# Substitutions in an antibody against a bacterial YdhG-like protein

The starting design is an antibody Fv whose heavy chain (HC) lays its CDR-H2 loop across a tyrosine-rich surface of a bacterial YdhG-like domain-containing protein. The light chain (LC) meets a neighboring helix, and acidic side chains from both chains pair with basic ones on the target.

Target sequence: MPSTVEEYLESLPEDRRGIVSELRRVILDNLPEGYEEGFQYGMIGYYIPLQRYPATYNKQALSYVALASQKNHLSLYLMGVYANPGGEVEFRDRWAATGKKLDMGKSCVRFRKLEDLPLDLIAETVAGVSVDDYIARYESSRSR

Starting design: VH: EVTLKESGPALVKPTQTLTLTCTFSGFSESLDMIAAGWIRQPPGKALEWLANILAPNLPIYNPSLKNRLTISKDTSKNQVVLTMTNMDPVDTATYYCARISDDGLDVWGQGTMVTVSS VL: DIQMTQSPSSLSASVGDRVTITCLASEDIYNELAWYQQKPGKAPKLLIYAADNLESGVPSRFSGSGSGTDYTLTISSLQPEDFATYYCQQDLTSRYTFGGGTKVEIK

Structure prediction before any mutation:
Amino acid sequence: MPSTVEEYLESLPEDRRGIVSELRRVILDNLPEGYEEGFQYGMIGYYIPLQRYPATYNKQALSYVALASQKNHLSLYLMGVYANPGGEVEFRDRWAATGKKLDMGKSCVRFRKLEDLPLDLIAETVAGVSVDDYIARYESSRSR
Amino acid sequence: EVTLKESGPALVKPTQTLTLTCTFSGFSESLDMIAAGWIRQPPGKALEWLANILAPNLPIYNPSLKNRLTISKDTSKNQVVLTMTNMDPVDTATYYCARISDDGLDVWGQGTMVTVSS
Amino acid sequence: DIQMTQSPSSLSASVGDRVTITCLASEDIYNELAWYQQKPGKAPKLLIYAADNLESGVPSRFSGSGSGTDYTLTISSLQPEDFATYYCQQDLTSRYTFGGGTKVEIK
């Protein structure tokens, strides 16, 4: 079982490693300040470190983005899309406007090749929620 | 074959906090990568969605329940846990857990009846 | 949130009848609609996902159709075991909403 992002990448077939590495670069280029990259939940994860925000329900770093190669597809998790009312609808509408087909499960976008993704929209989505805003949204869903 | 089983008290007094557990069996992947939800049904009435927990760790709640809900995973016990505060007789219902897949709510527990009365 | 309006609320039908149940979403749900069957005292059972895909093990007399905001469940020839309550549900958003249900009764 890999324990680092680099070990994970080395474990992938060459074609999958190329795709994951390119999408990793897009994510890192657009990730707001304060998120960290690491290996989380068996995936390349982008999260708020526990040092910054320890008050998650499971005492694990709060996930913002995750990227994985699965048996038959790749999965991109964009948690900021799901945290606000209407965020999923807005994301789907913007994706439709690109003319590309969206294959979206309950937690993730599924794809097989980079050409399936509107990379500009992905970049904007990754950039779209600051650490402070994401924490505030997480806390408001649990407000007293 | 994945199976789900709800457990918790059959009777709760008004104002108390309800804790329900959903135990997953028959799966090979980490519970962290499984999405799950809770749905309730008052006797003779329609289904009402309560909460989801998306993989890996994002809870989402029905806003009409005014943040009375907490959903979490306990991966060491293969359980998804729901708490609901300030129970009232109107919350009397059968409570179901279900697995969330691309196919929808594709595996359901048998349900557990919770009666809220003095 | 997305409202789901299901009609009719109940219907009476005979074995062999063609039954049609409709579900209207308050906004486009991009075919992210599921149908469930529930018999008394039992948990709901998934029948149709993504508007028109049959779940494994579901008889071919069940079919789903529709797009945009308008969706339909059809039972082409009603069988005795099909007398149950049916629910539609949008799963486009992570804040699920169910229709009010349609009870299918023996005429």

All structures and binding effects described here are computed by a predictive model, and none is measured at the bench. Numbering is sequential along each chain. Antibody residues are marked HC or LC, and unmarked residues belong to the target.

## HC Asn57 to Asp

HC Asn57, in CDR-H2, hydrogen-bonds to Tyr41 and rests against both Tyr41 and Tyr57. What happens when its amide becomes a carboxylate?

Predicted affinity increases, and this variant becomes the current lead. The aspartate keeps the hydrogen bond and the Tyr57 contact, though its packing against Tyr41 fades and HC Pro59 leaves Tyr138. A charged oxygen may accept the tyrosine's hydrogen bond more strongly, but the contacts alone do not explain the gain.

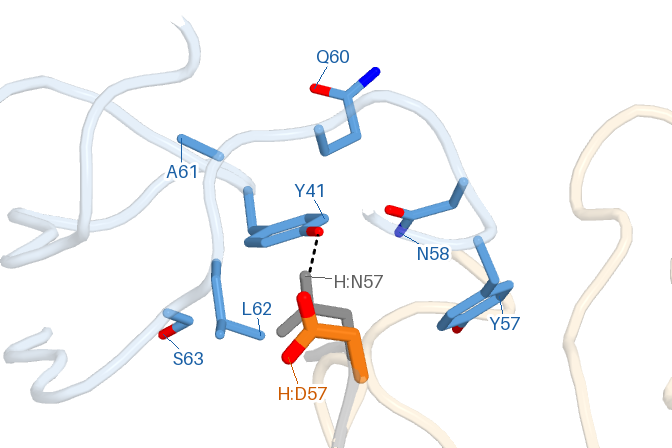
HC Asn57 to Asp, with the old side chain in gray, the new one in orange, and target residues including Tyr41, Tyr57 and Ser63 in blue. Only one of the repeated predictions is pictured each time, with dashes for its possible hydrogen bonds; the text goes by what most predictions agree on, which may be fewer bonds.

## HC Asp32 to Phe

HC Asp32, in CDR-H1, lies against Tyr41. How does an aromatic ring fare in its place?

The substitution is predicted to be very harmful. Phenylalanine still touches Tyr41, but HC Asp57 switches its hydrogen bond from Tyr41 to Tyr57, and HC Ile53 loses contact with Tyr57. The ring probably disturbs the seating of CDR-H2.

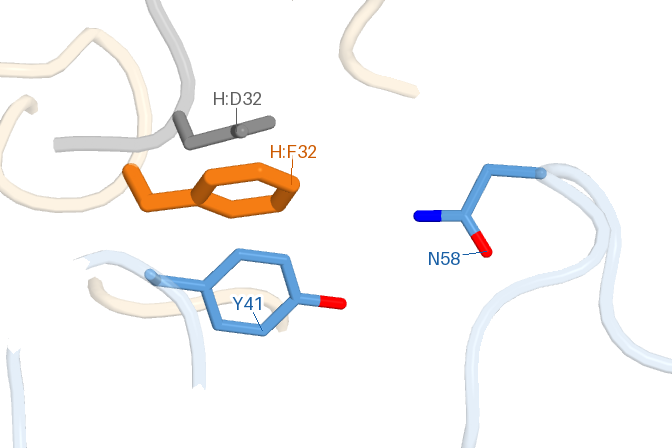
HC Asp32 to Phe, with target Tyr41 and Asn58.

## HC Pro56 to Phe

HC Pro56, in CDR-H2, touches Tyr41 and Met79. What does a larger hydrophobic residue do here?

It is predicted to destabilize the complex. The ring additionally reaches Met43, Ser63, Ala66 and Tyr77, while HC Asp57 trades its hydrogen bond to Tyr41 for one to Asn58. Proline's restraint on the loop may matter more than the added contact.

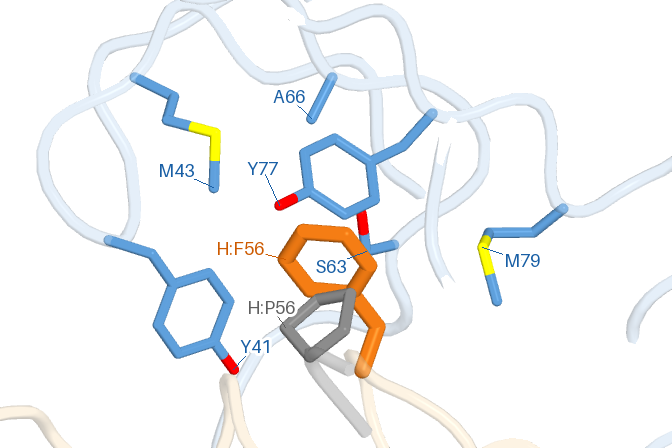
HC Pro56 to Phe, with target Tyr41, Met43, Tyr77 and Met79.

## LC Glu32 to Arg

LC Glu32, in CDR-L1, forms a salt bridge with Arg92. What follows from reversing its charge?

Predicted affinity decreases. The salt bridge gives way to two positive side chains close together, which likely repel each other.

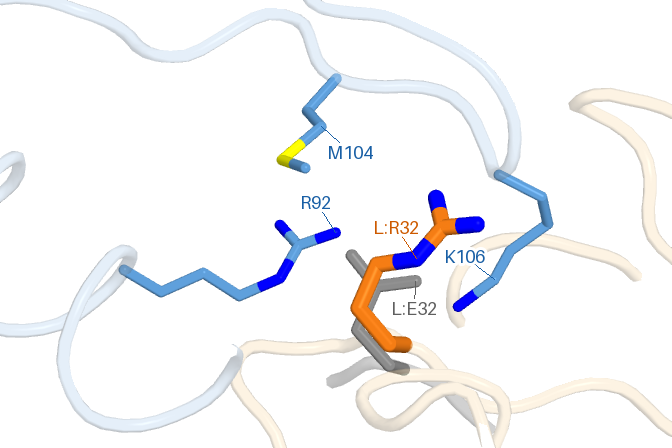
LC Glu32 to Arg, with target Arg92, Met104 and Lys106.

## HC Leu58 to Arg

HC Leu58, in CDR-H2, nestles against Met79 and Tyr82. How does the complex respond to a long, charged side chain there?

This variant is expected to be a much weaker binder. It cannot be placed reliably on the target, so its contacts are unknown. The cost of burying a charge against a largely nonpolar patch is a plausible cause.

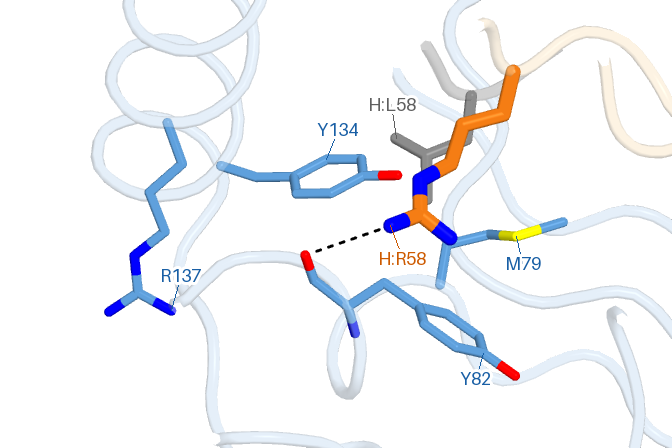
HC Leu58 to Arg, with target Met79, Tyr82, Tyr134 and Arg137.

## LC Ser94 to Tyr

LC Ser94, in CDR-L3, touches Tyr82 and hydrogen-bonds to Glu88 through both backbone and side chain. What if its hydroxyl sits at the end of a ring?

The change is predicted to be strongly deleterious. The Tyr82 contact survives, but the bonds to Glu88 vanish, and new HC contacts with Met43, Ser140 and Arg142 do not compensate. Serine's small size probably lets the loop approach Glu88 closely.

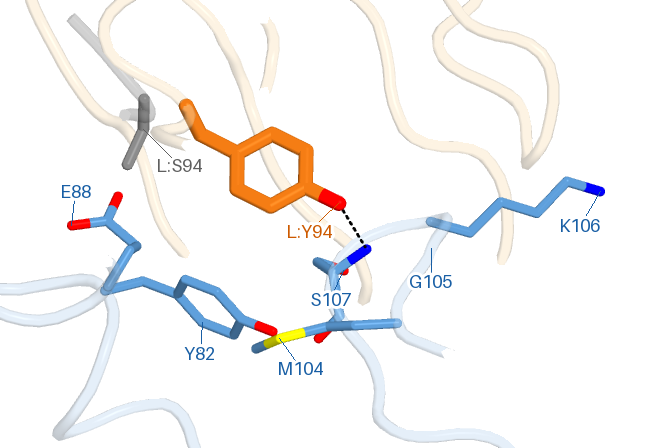
LC Ser94 to Tyr, with target Tyr82, Glu88 and Lys106.

## HC Ala35 to His

HC Ala35, in CDR-H1, has no consistent contact with the target. What difference does histidine make?

It is predicted to be beneficial and joins HC Asp57 in the current lead. Histidine reaches Lys106. Elsewhere, HC Asp57 gains a hydrogen bond to the Ser63 backbone, HC Pro59 returns to Tyr138, and the backbones of HC Leu69 and Ser143 form a hydrogen bond. Filling space beside the lysine may help settle the whole heavy chain.

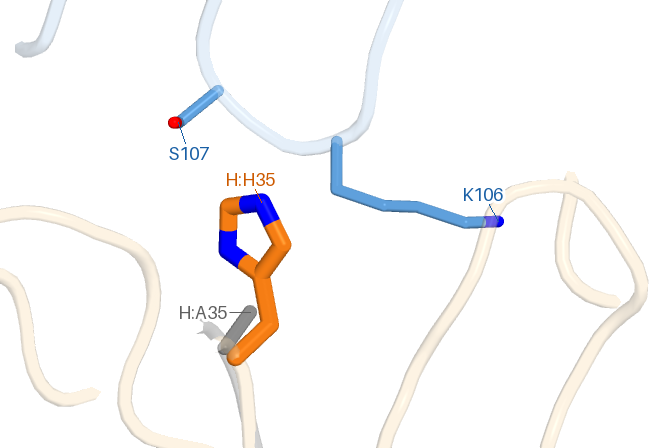
HC Ala35 to His, with target Lys106 and Ser107.

## HC Pro56 to Phe, alongside HC His35

HC Pro56 still touches Tyr41 and Met79 in the current lead. How does phenylalanine behave in this setting?

It is predicted to destabilize the complex greatly. The ring again reaches Ser63, Ala66 and Tyr77, but the antibody shifts. HC Ile53 leaves Tyr57, and the hydrogen bonds from HC Ala55 to Ser107 and from HC Asp57 to Tyr41 break. Losing the Tyr41 bond in both settings suggests that the ring displaces the loop.

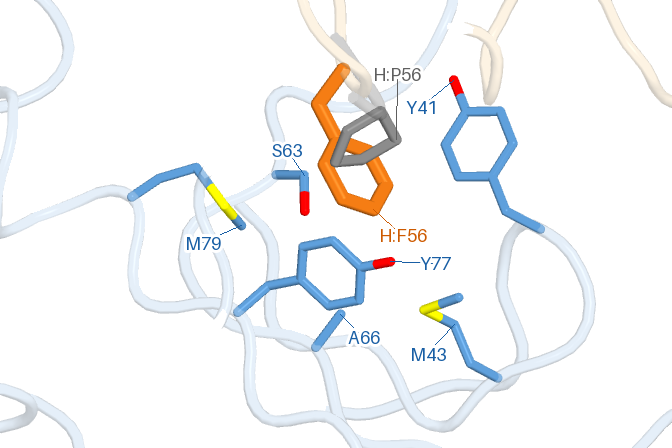
HC Pro56 to Phe, with target Tyr41, Ser63, Ala66, Tyr77 and Met79.

## LC Leu92 to Tyr

LC Leu92, in CDR-L3, leans on Val89 and Arg92 in a target helix. What comes of exchanging it for tyrosine?

The substitution is predicted to be helpful and is carried into the current lead. Tyrosine gives up Val89 but stays against Arg92, and its backbone now hydrogen-bonds to that arginine. Aromatic rings pair well with arginine's flat guanidinium group, which may help position the new bond.

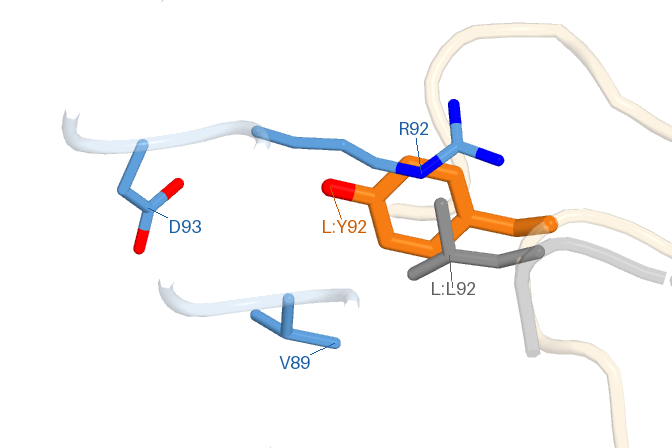
LC Leu92 to Tyr, with target Val89, Arg92 and Asp93.

## LC Ser94 to Lys

LC Ser94 still touches Tyr82 and bonds to Glu88. What does a positive side chain do beside that glutamate?

Predicted affinity decreases sharply. Lysine contacts Tyr82, Glu88 and Lys106 and bonds to the Lys106 backbone, but it loses the Glu88 hydrogen bonds and brings its charge near Arg92. Since tyrosine also breaks those bonds, their loss is the likely common cause, perhaps worsened here by repulsion.

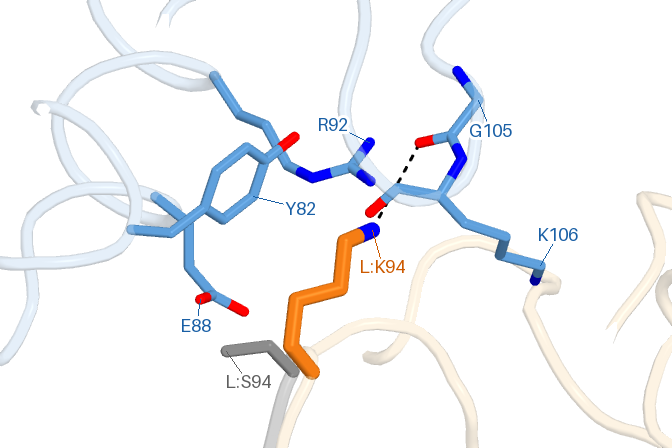
LC Ser94 to Lys, with target Tyr82, Glu88, Arg92 and Lys106.

## HC Leu58 to Trp

HC Leu58 remains against Met79 and Tyr82. How does this patch receive a broad aromatic side chain?

The variant is expected to be a far weaker binder. Tryptophan keeps both neighbors and adds Tyr134 and Tyr138, but HC Asp57 and HC Thr70 lose their hydrogen bonds to the backbones of Ser63 and Ser143, respectively. Together with the arginine result, this suggests a site suited to a nonpolar residue of about leucine's size.

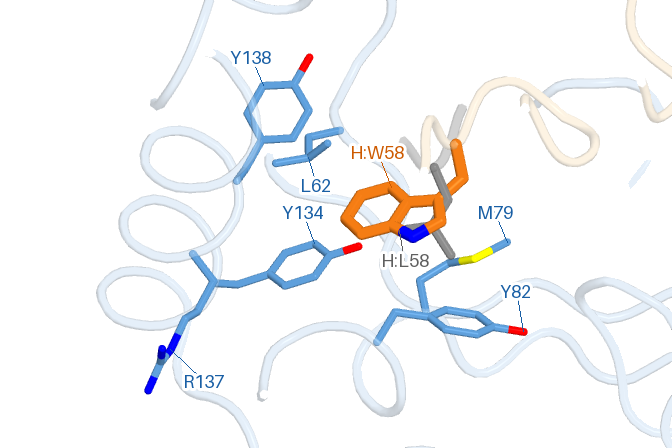
HC Leu58 to Trp, with target Met79, Tyr82, Tyr134 and Tyr138.

## HC Asp57 to Gly

HC Asp57 touches Tyr57 and hydrogen-bonds to Tyr41 and the Ser63 backbone. What happens without its side chain?

Removing it is predicted to be severely harmful, and no dependable binding arrangement emerges. Glycine cannot supply the side-chain bonds and probably loosens the loop as well.

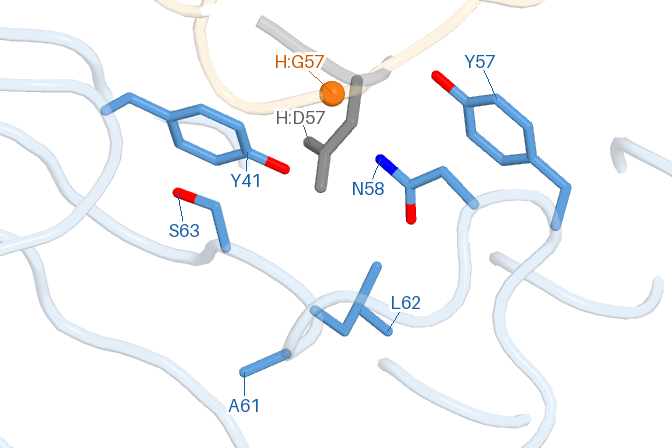
HC Asp57 to Gly, with target Tyr41, Tyr57 and Ser63.

## HC Asp57 to Asn

With HC Asp57 engaging Tyr41, Tyr57 and Ser63, how does the original asparagine now compare?

The reversal is predicted to be deleterious, though less so than glycine. Asparagine holds Tyr41 and Tyr57 but lacks the Ser63 bond. Aspartate is also preferred before that bond appears, so its advantage may lie more generally in being a stronger hydrogen-bond acceptor.

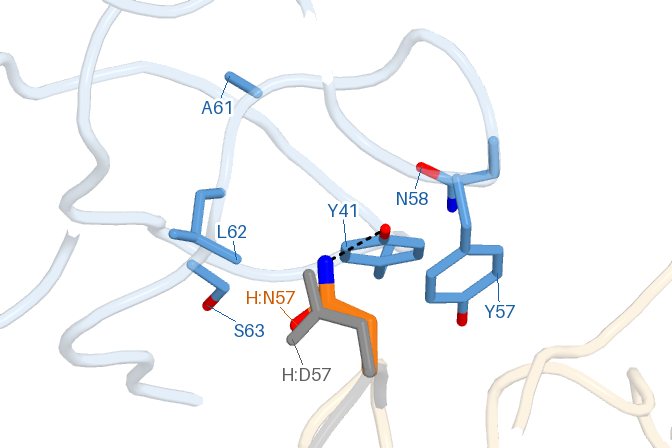
HC Asp57 to Asn, with target Tyr41, Tyr57 and Ser63.

## HC Tyr61 to His

HC Tyr61, in CDR-H2, rests against Ser141. What does a smaller, more polar ring change?

It is predicted to be neutral, so the current lead keeps its tyrosine. Histidine preserves the contact and adds a hydrogen bond to the Ser141 backbone, which may merely replace a bond to water.

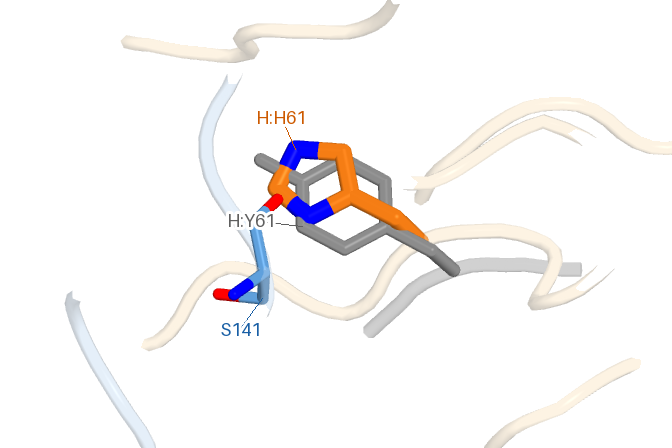
HC Tyr61 to His, with target Ser141.

## HC Asn57 to Asp, HC Ala35 to His and LC Leu92 to Tyr together

The best design carries these three substitutions. It is expected to be a much stronger binder than the starting design, and its interface is modelled with confidence.

Final design: VH: EVTLKESGPALVKPTQTLTLTCTFSGFSESLDMIHAGWIRQPPGKALEWLANILAPDLPIYNPSLKNRLTISKDTSKNQVVLTMTNMDPVDTATYYCARISDDGLDVWGQGTMVTVSS VL: DIQMTQSPSSLSASVGDRVTITCLASEDIYNELAWYQQKPGKAPKLLIYAADNLESGVPSRFSGSGSGTDYTLTISSLQPEDFATYYCQQDYTSRYTFGGGTKVEIK

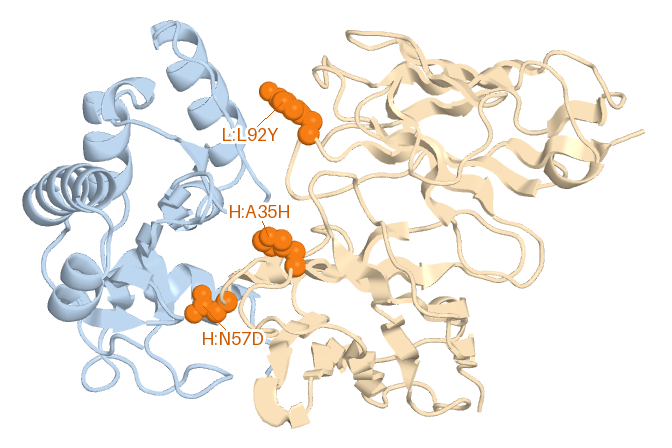
The whole final complex, with the target in pale blue, the antibody in pale orange and the substituted side chains as orange spheres.

## What does this target want from a binder?

The predictions favor a closely fitted CDR-H2. That means proline at HC 56 against Tyr41 and Met79, a carboxylate at HC 57 bonding to Tyr41 and Ser63, and a medium-sized nonpolar residue at HC 58 against Met79 and Tyr82. In CDR-L3, they favor an aromatic residue at LC 92 beside Arg92 and a small hydroxyl side chain at LC 94 for Glu88.

Histidine is preferred to alanine at HC 35, beside Lys106, while HC 61 accepts either tyrosine or histidine. The modelled interface also retains salt bridges from LC Asp91 to Lys106 and from HC Asp102 to Arg110, although no variant tests them.

The predictions argue against positive charge near Arg92, glycine at HC 57, arginine at HC 58, and bulky rings at HC 32, HC 56, HC 58 or LC 94. On this surface, added contact tends to be disfavored when it costs established hydrogen bonds.